An arginine stands out on this patch of neurotrimin, a cell adhesion protein, here from the fish group Clupeocephala. It sits in a helix, while the rest of the site is strands and loops. Our binder is a 67-residue minibinder.

Here is the target: MLSPSDDSLSSDSEVLEIPFISRYRAGVYECTAANEIAVDTQTVELTVNYPPSVSDGRDVGVTLGQRGVLQCEADAVPEADFEWYRDDRRIFSDFDGIEIEDAGAFSKLTFFNVSEADYGNYTCVAINKLGSANTSIILYGKFQWLLVSVKSVWSLFTILRLGEVVRIFFP

And here is the starting design: MEPKTVDENEKLLIIARLLFFGGGKRYMQIIIIVINDDDDNDVDTRTSVYDSDNTLIKQIDKKYKIK

Computed backbone of the complex, before any changes:
Amino acid sequence: MLSPSDDSLSSDSEVLEIPFISRYRAGVYECTAANEIAVDTQTVELTVNYPPSVSDGRDVGVTLGQRGVLQCEADAVPEADFEWYRDDRRIFSDFDGIEIEDAGAFSKLTFFNVSEADYGNYTCVAINKLGSANTSIILYGKFQWLLVSVKSVWSLFTILRLGEVVRIFFP
Amino acid sequence: MEPKTVDENEKLLIIARLLFFGGGKRYMQIIIIVINDDDDNDVDTRTSVYDSDNTLIKQIDKKYKIK
């Protein structure tokens, strides 16, 4: 009798057949063999390779001059290699204040001092020997809201709700 | 024991058998067969033999190509 330890998949014969193995069938299988005389049990560990799946990219808003971090995460076995692109050009860590940091299942693209030219659409590509996947992440401009206080007689107007929208016109 | 690695969507067979040799010694054989549909006839096998103390005494990995 063959049965996996973490799933309802099993066989009551000495043969277990899986026509299309999936990533969810990885794990430890307990194999039992029996005849008229004896019953023995042994375990088999199975690992399953699969191509990358990239999590939905989270767009990031950053004020000029601040630090910006784009993050890309992929589920893959073997673990994926990551590539970052802007306008079909591959991005590398360099001396311009850009750093790419890979750690297993994810990659970070860091801008230490975001400039206006850095704003845009970036592509993260995850690659292993079984395939590739990508996602789009936008670095966009962000500013801080200021509430405008309306005072008495020579500044008479009420803008509390509109202040969230009109702040831009009163620097 | 070294894990057996397969690629997703390959066909897998696991076979477990008891083996008996002269002198009353008992062994357990596990055969793992992986068939790759993309290359039609590529078959990857692992045969493992364990003694009655669950010690791995033999493991053979073979790759076959059939028509």

Every structure and verdict you will meet is a computer's prediction, with no laboratory measurement behind it.

The binder's first strand runs alongside the target's Glu45 to Asn49, its second along the target's Glu14 to Ile21, and its third lies over the region of the target's Asp40 to Val44. We compare each mutant with the incumbent, the best design so far, and carry mutations forward only when they beat it. Mutations are always in the binder.

Should the binder carry leucine in place of Ile14 and glutamine in place of Tyr50, its predicted affinity falls. In the incumbent, Ile14 pairs backbones with the target's Leu16 and rests against it, while Tyr50, in the fourth strand, meets the target's Gln42. The mutant cannot be placed reliably, so we have no new contacts to read, and either mutation could be responsible.

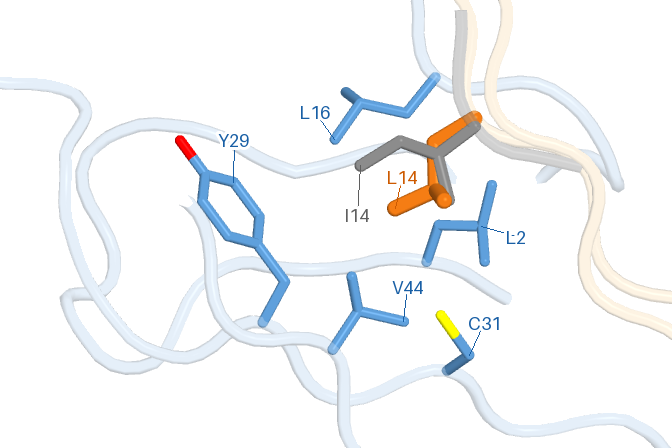
Leucine in place of Ile14 near the target's Leu16, Cys31 and Val44, with the old side chain gray, the new one orange and target residues blue. In every panel, a dashed line is a polar contact in that particular model; only those that persist from model to model count as bonds in the text.

The mutant with valine in place of Asn9 is predicted to bind less tightly than the incumbent. Asn9, in the loop between the first two strands, forms a backbone hydrogen bond with the target's Ile21; with valine, the binder's position becomes uncertain. Asparagine adopts turn conformations that valine resists, which may be the reason.

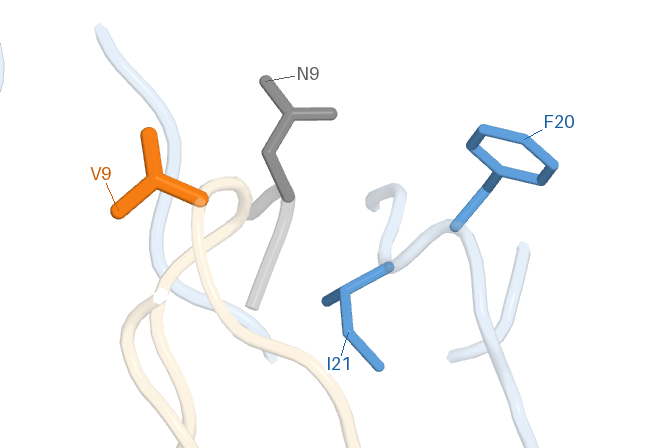
Valine in place of Asn9, beside the target's Phe20 and Ile21.

As for serine in place of Glu10 with leucine in place of Ile15, the binder ends up binding about as well as before in the prediction. Both lie in the second strand. Serine keeps the backbone bond to the target's Ile21, and leucine keeps the contact with the target's Val15 and adds its Ser13. Meanwhile the binder's Val6 and Leu12 slip off the target's Leu46, so gains and losses may cancel.

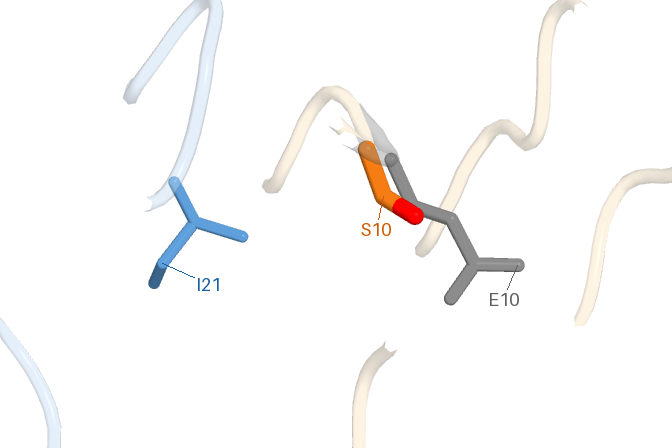
Serine in place of Glu10, beside the target's Ile21.

Give the first strand lysine in place of Pro3 and phenylalanine in place of Lys4, and the expected affinity holds steady. Lysine only grazes the target's Glu45, where proline rested. Phenylalanine preserves the backbone bonds to the target's Glu45 and Thr47 and reaches its Val44 and Leu46. The binder's Glu2 starts pairing with the target, but its Ile30 and Ile32 leave Val44, which looks like an even trade.

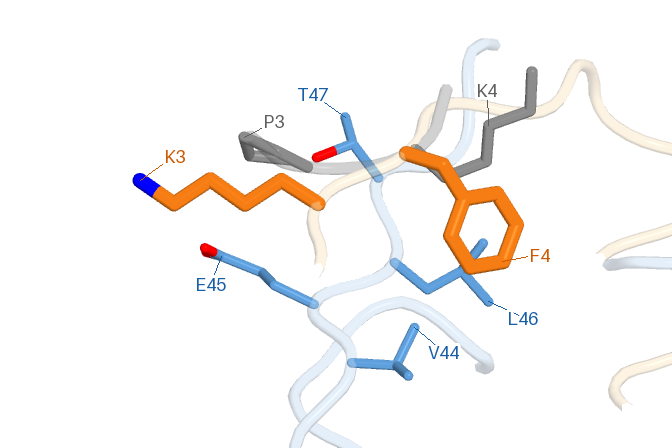
Lysine in place of Pro3 and phenylalanine in place of Lys4, along the target's Val44 to Thr47.

With lysine in place of Leu13 and arginine in place of Ala16, modelled binding is about as tight as the incumbent's. Lys13 adds a salt bridge to the existing contact with the target's Glu17. Arg16 keeps alanine's backbone bond to the target's Glu14 and hydrogen-bonds to the backbone of its Asp12, Ser13 and Thr32. Such polar bonds compete with water, which perhaps explains why they buy nothing.

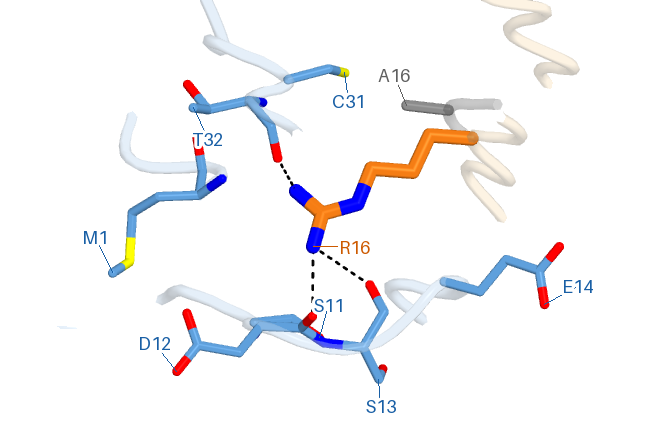
Arginine in place of Ala16, among the target's Asp12, Ser13, Glu14 and Thr32.

As for leucine in place of Ala16 with glycine in place of Asn54, predicted binding comes out much the same. Leucine retains the backbone bond and leans on the target's Glu14 and Cys31, though the binder's Leu18 loses the target's Ala34 and Asp40. Loop position 54 hardly reaches the target either way.

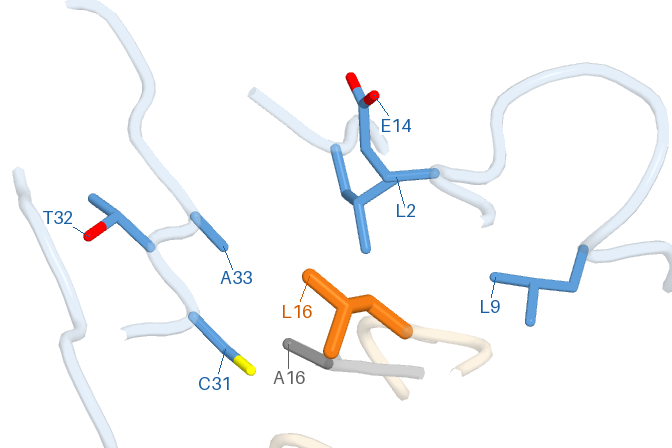
Leucine in place of Ala16, near the target's Glu14, Cys31 and Thr32.

Should the binder carry proline in place of Ala16, its computed affinity rises, and this mutant becomes the incumbent. Proline has no backbone NH, and the bond to the target's Glu14 disappears. Instead the ring nestles against the target's Glu14, Cys31 and Thr32. Arginine and leucine also added contacts here, in mutants that gained nothing, so I suspect the advantage is proline's compact, rigid shape.

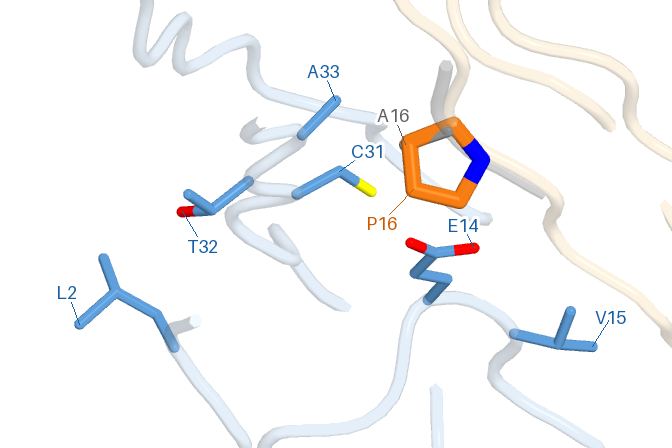
Proline in place of Ala16, beside the target's Glu14, Cys31, Thr32 and Ala33.

The mutant with arginine in place of Glu8 is predicted to bind far less tightly. This loop glutamate forms a salt bridge with the target's Arg23, our helical arginine, and hydrogen-bonds to its backbone. It also lies against the target's Ser22 and Tyr50 and pairs backbones with its Asn49. The mutant finds no dependable placement, plausibly because positive charge now faces positive charge.

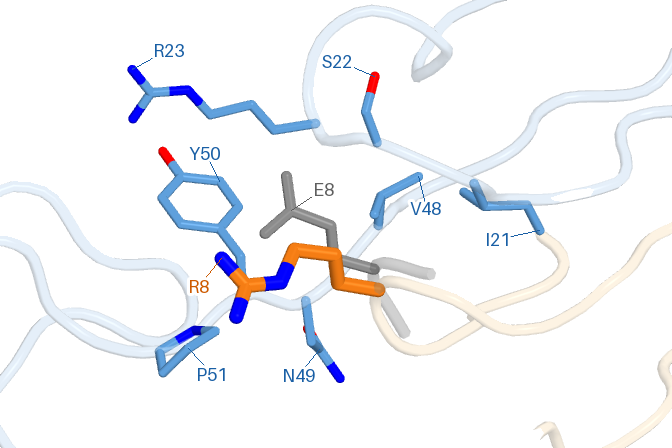
Arginine in place of Glu8, near the target's Ser22, Arg23, Asn49 and Tyr50.

As for glutamate in place of Asp7, the binder is expected to bind about as well as before. At this end of the first strand, the longer acid still touches the target's Leu130 but gives up the hydrogen bond to its Asn49. That bond appears dispensable.

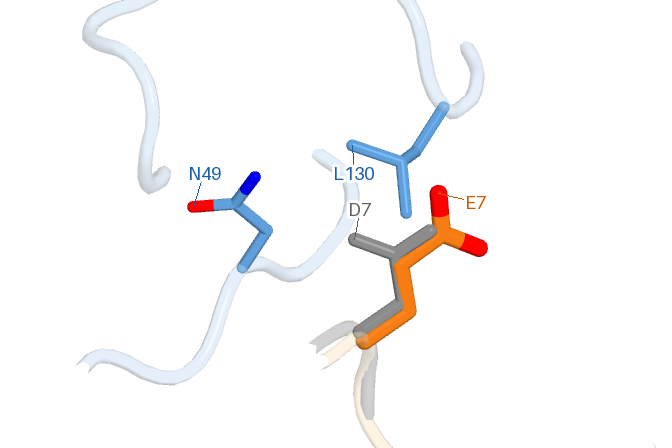
Glutamate in place of Asp7, with the target's Asn49 and Leu130.

Put isoleucine in place of Leu13 and asparagine in place of Asp37, and predicted affinity rises; both mutations join the incumbent. Isoleucine, whose branching suits a strand, meets the target's Glu17 just as leucine did. Loop residue Asp37 had no lasting contact, whereas the neutral asparagine hydrogen-bonds to the backbone of the target's Pro19 and touches its Phe20. Either could help, and this pair cannot tell us which does.

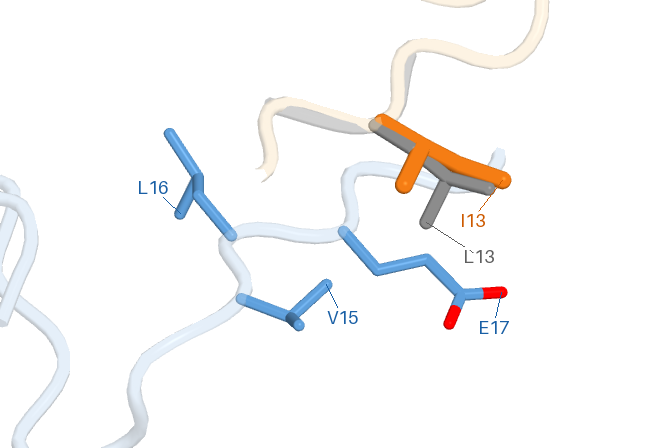
Isoleucine in place of Leu13, beside the target's Val15, Leu16 and Glu17.

The mutant with tyrosine in place of Val6 and aspartate in place of Glu8 binds far less tightly in the prediction. Val6 fits among the target's Ile21, Leu46 and Val48 and pairs backbones with its Thr47 and Asn49. The mutant's placement is unresolved. Tyrosine may be too bulky for that hydrophobic cluster, aspartate may be too short to bridge to the target's Arg23, or both.

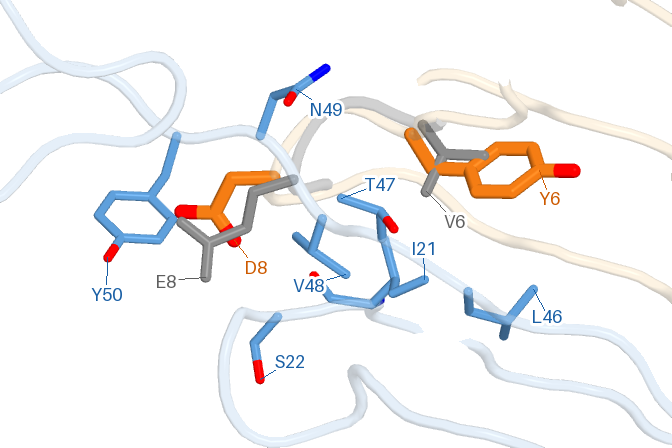
Tyrosine in place of Val6 and aspartate in place of Glu8, near the target's Ile21, Leu46, Val48 and Tyr50.

As for leucine in place of Met28, modelled binding ends up about where it was. In the third strand, methionine spans the target's Cys31, Thr32 and Asp40 to Gln42. The shorter leucine keeps only Asp40 to Gln42, so the extra reach seems unnecessary.

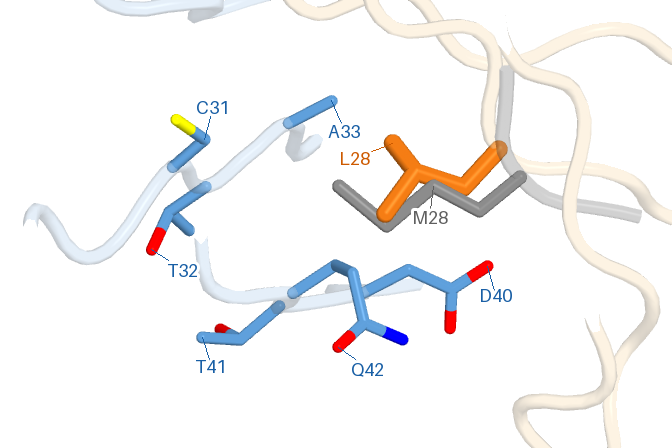
Leucine in place of Met28, with the target's Cys31, Thr32 and Asp40 to Gln42.

Should the binder carry methionine in place of Pro3 and leucine in place of Phe20, its expected affinity holds steady. Methionine merely brushes the target's Glu45, and position 20, in the second strand, trades the target's Asn35 for its Ile37. As in the earlier mutant lacking Pro3, the binder's Glu2 pairs with the target's Thr43 and Glu45 and touches its Val44, while the binder's Ile30 and Ile32 withdraw.

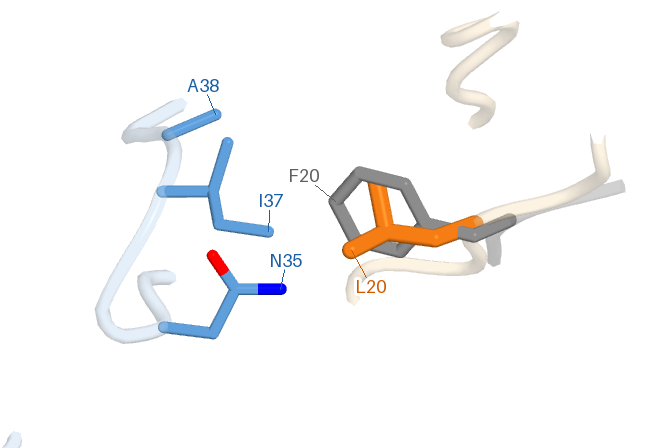
Leucine in place of Phe20, near the target's Asn35, Ile37 and Ala38.

The mutant with tryptophan in place of Glu10 is predicted to bind about as tightly as the incumbent. Like glutamate and serine, tryptophan offers just a backbone bond to the target's Ile21. Apparently the side chain matters little here.

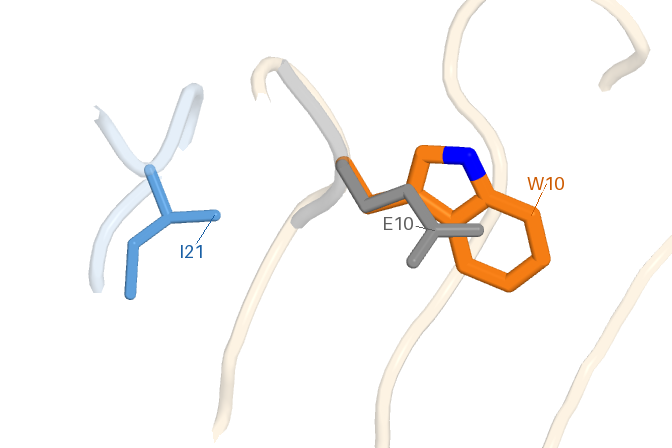
Tryptophan in place of Glu10, beside the target's Ile21.

As for arginine in place of Lys4 with valine in place of Ile14, the binder ends up binding worse in the prediction. Both keep their contacts, with the target's Glu45 and Thr47 and with its Leu16 respectively. Elsewhere, the binder's Ile13 loses the target's Glu17, and its Leu18 exchanges the target's Ala38 for Asn35. These shifts offer no clear explanation. Both mutants that replace Ile14 fare worse, but each carries another mutation.

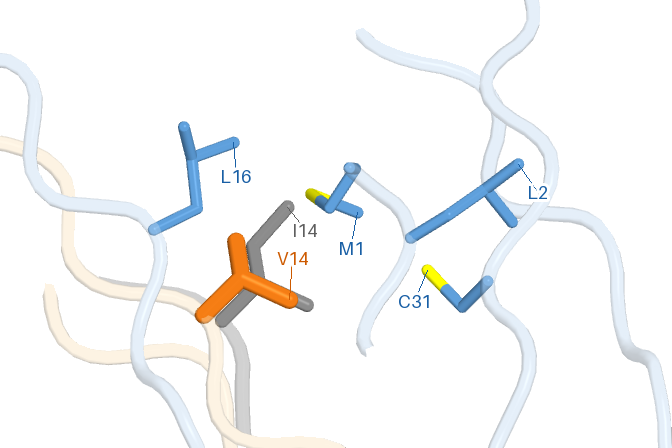
Valine in place of Ile14, near the target's Leu2, Leu16 and Cys31.

With isoleucine in place of Glu2 and leucine in place of Met28, computed affinity rises, and we have a new incumbent. Glu2 had no stable contact. Ile2 lies against the target's Gln42 and Val44 and pairs backbones with its Thr43 and Glu45, while the binder's Met1 gains the target's Val28 and Gln42. Leu28 behaves as it did alone, when it made no difference, so the credit probably goes to Ile2. Glutamate made the same backbone bonds in earlier mutants without benefit, suggesting that the hydrophobic, strand-favoring side chain counts.

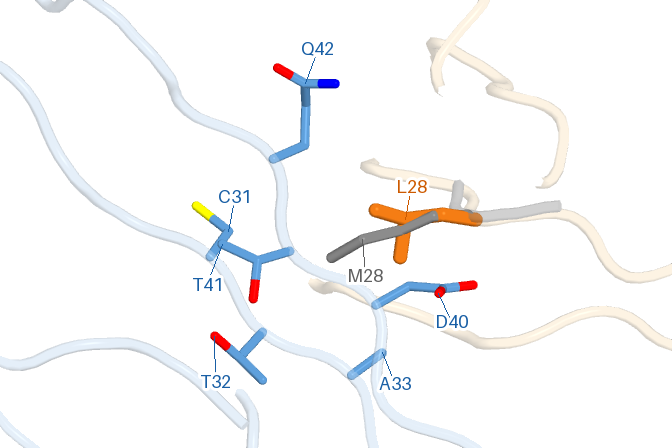
Leucine in place of Met28, shown with the target's Cys31 to Ala33 and Asp40 to Gln42.

The mutant with phenylalanine in place of Met1 and tyrosine in place of Arg26 is predicted to bind less tightly. Phenylalanine stays on the target's Thr43 and Glu45 but loses its Val28 and the hydrogen bond to its Gln42. In the third strand, tyrosine still touches the target's Ala38 and Asp40 but cannot make arginine's salt bridge with Asp40. Either loss could account for the drop.

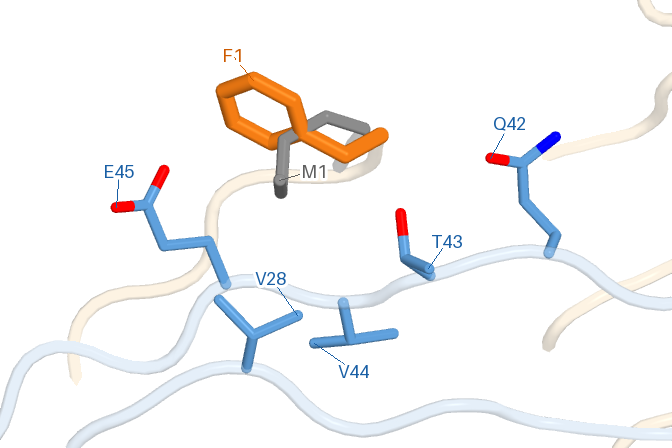
Phenylalanine in place of Met1, near the target's Val28, Gln42, Thr43 and Glu45.

The best design overall therefore carries Ile2, Ile13, Pro16, Leu28 and Asn37. Its interface is modelled with confidence, and it is predicted to bind far better than the starting design.

Here is its sequence: MIPKTVDENEKLIIIPRLLFFGGGKRYLQIIIIVINNDDDNDVDTRTSVYDSDNTLIKQIDKKYKIK

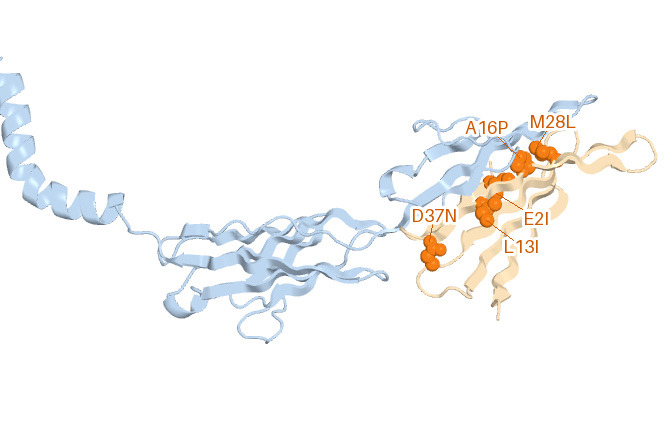
The final complex, with the target pale blue, the binder pale orange and side chains that differ from the start as orange spheres.

So what does this target want? The predictions favor binder strands that pair backbones with its Thr43 to Asn49 and Leu16 to Ile21. They favor glutamate at binder position 8, facing the target's Arg23, and asparagine in the neighboring loop position 9. They favor branched hydrophobic residues at 2, 6, 12 and 14, over the target's Val44, Leu46, Ile21 and Leu16, although position 12 is never varied, and a compact proline at 16.

On evidence from paired mutations only, they also favor Ile13 with Asn37, and keeping Met1 and Arg26, the partner of the target's Asp40. Binder positions 3, 7, 10, 15, 20 and 28 tolerate the replacements tried.

The predictions argue against positive charge at 8 and valine at 9 and, less certainly, against a shorter acid at 8, a bulky ring at 6 or replacing Ile14. And they give little reward for simply adding contacts with longer side chains.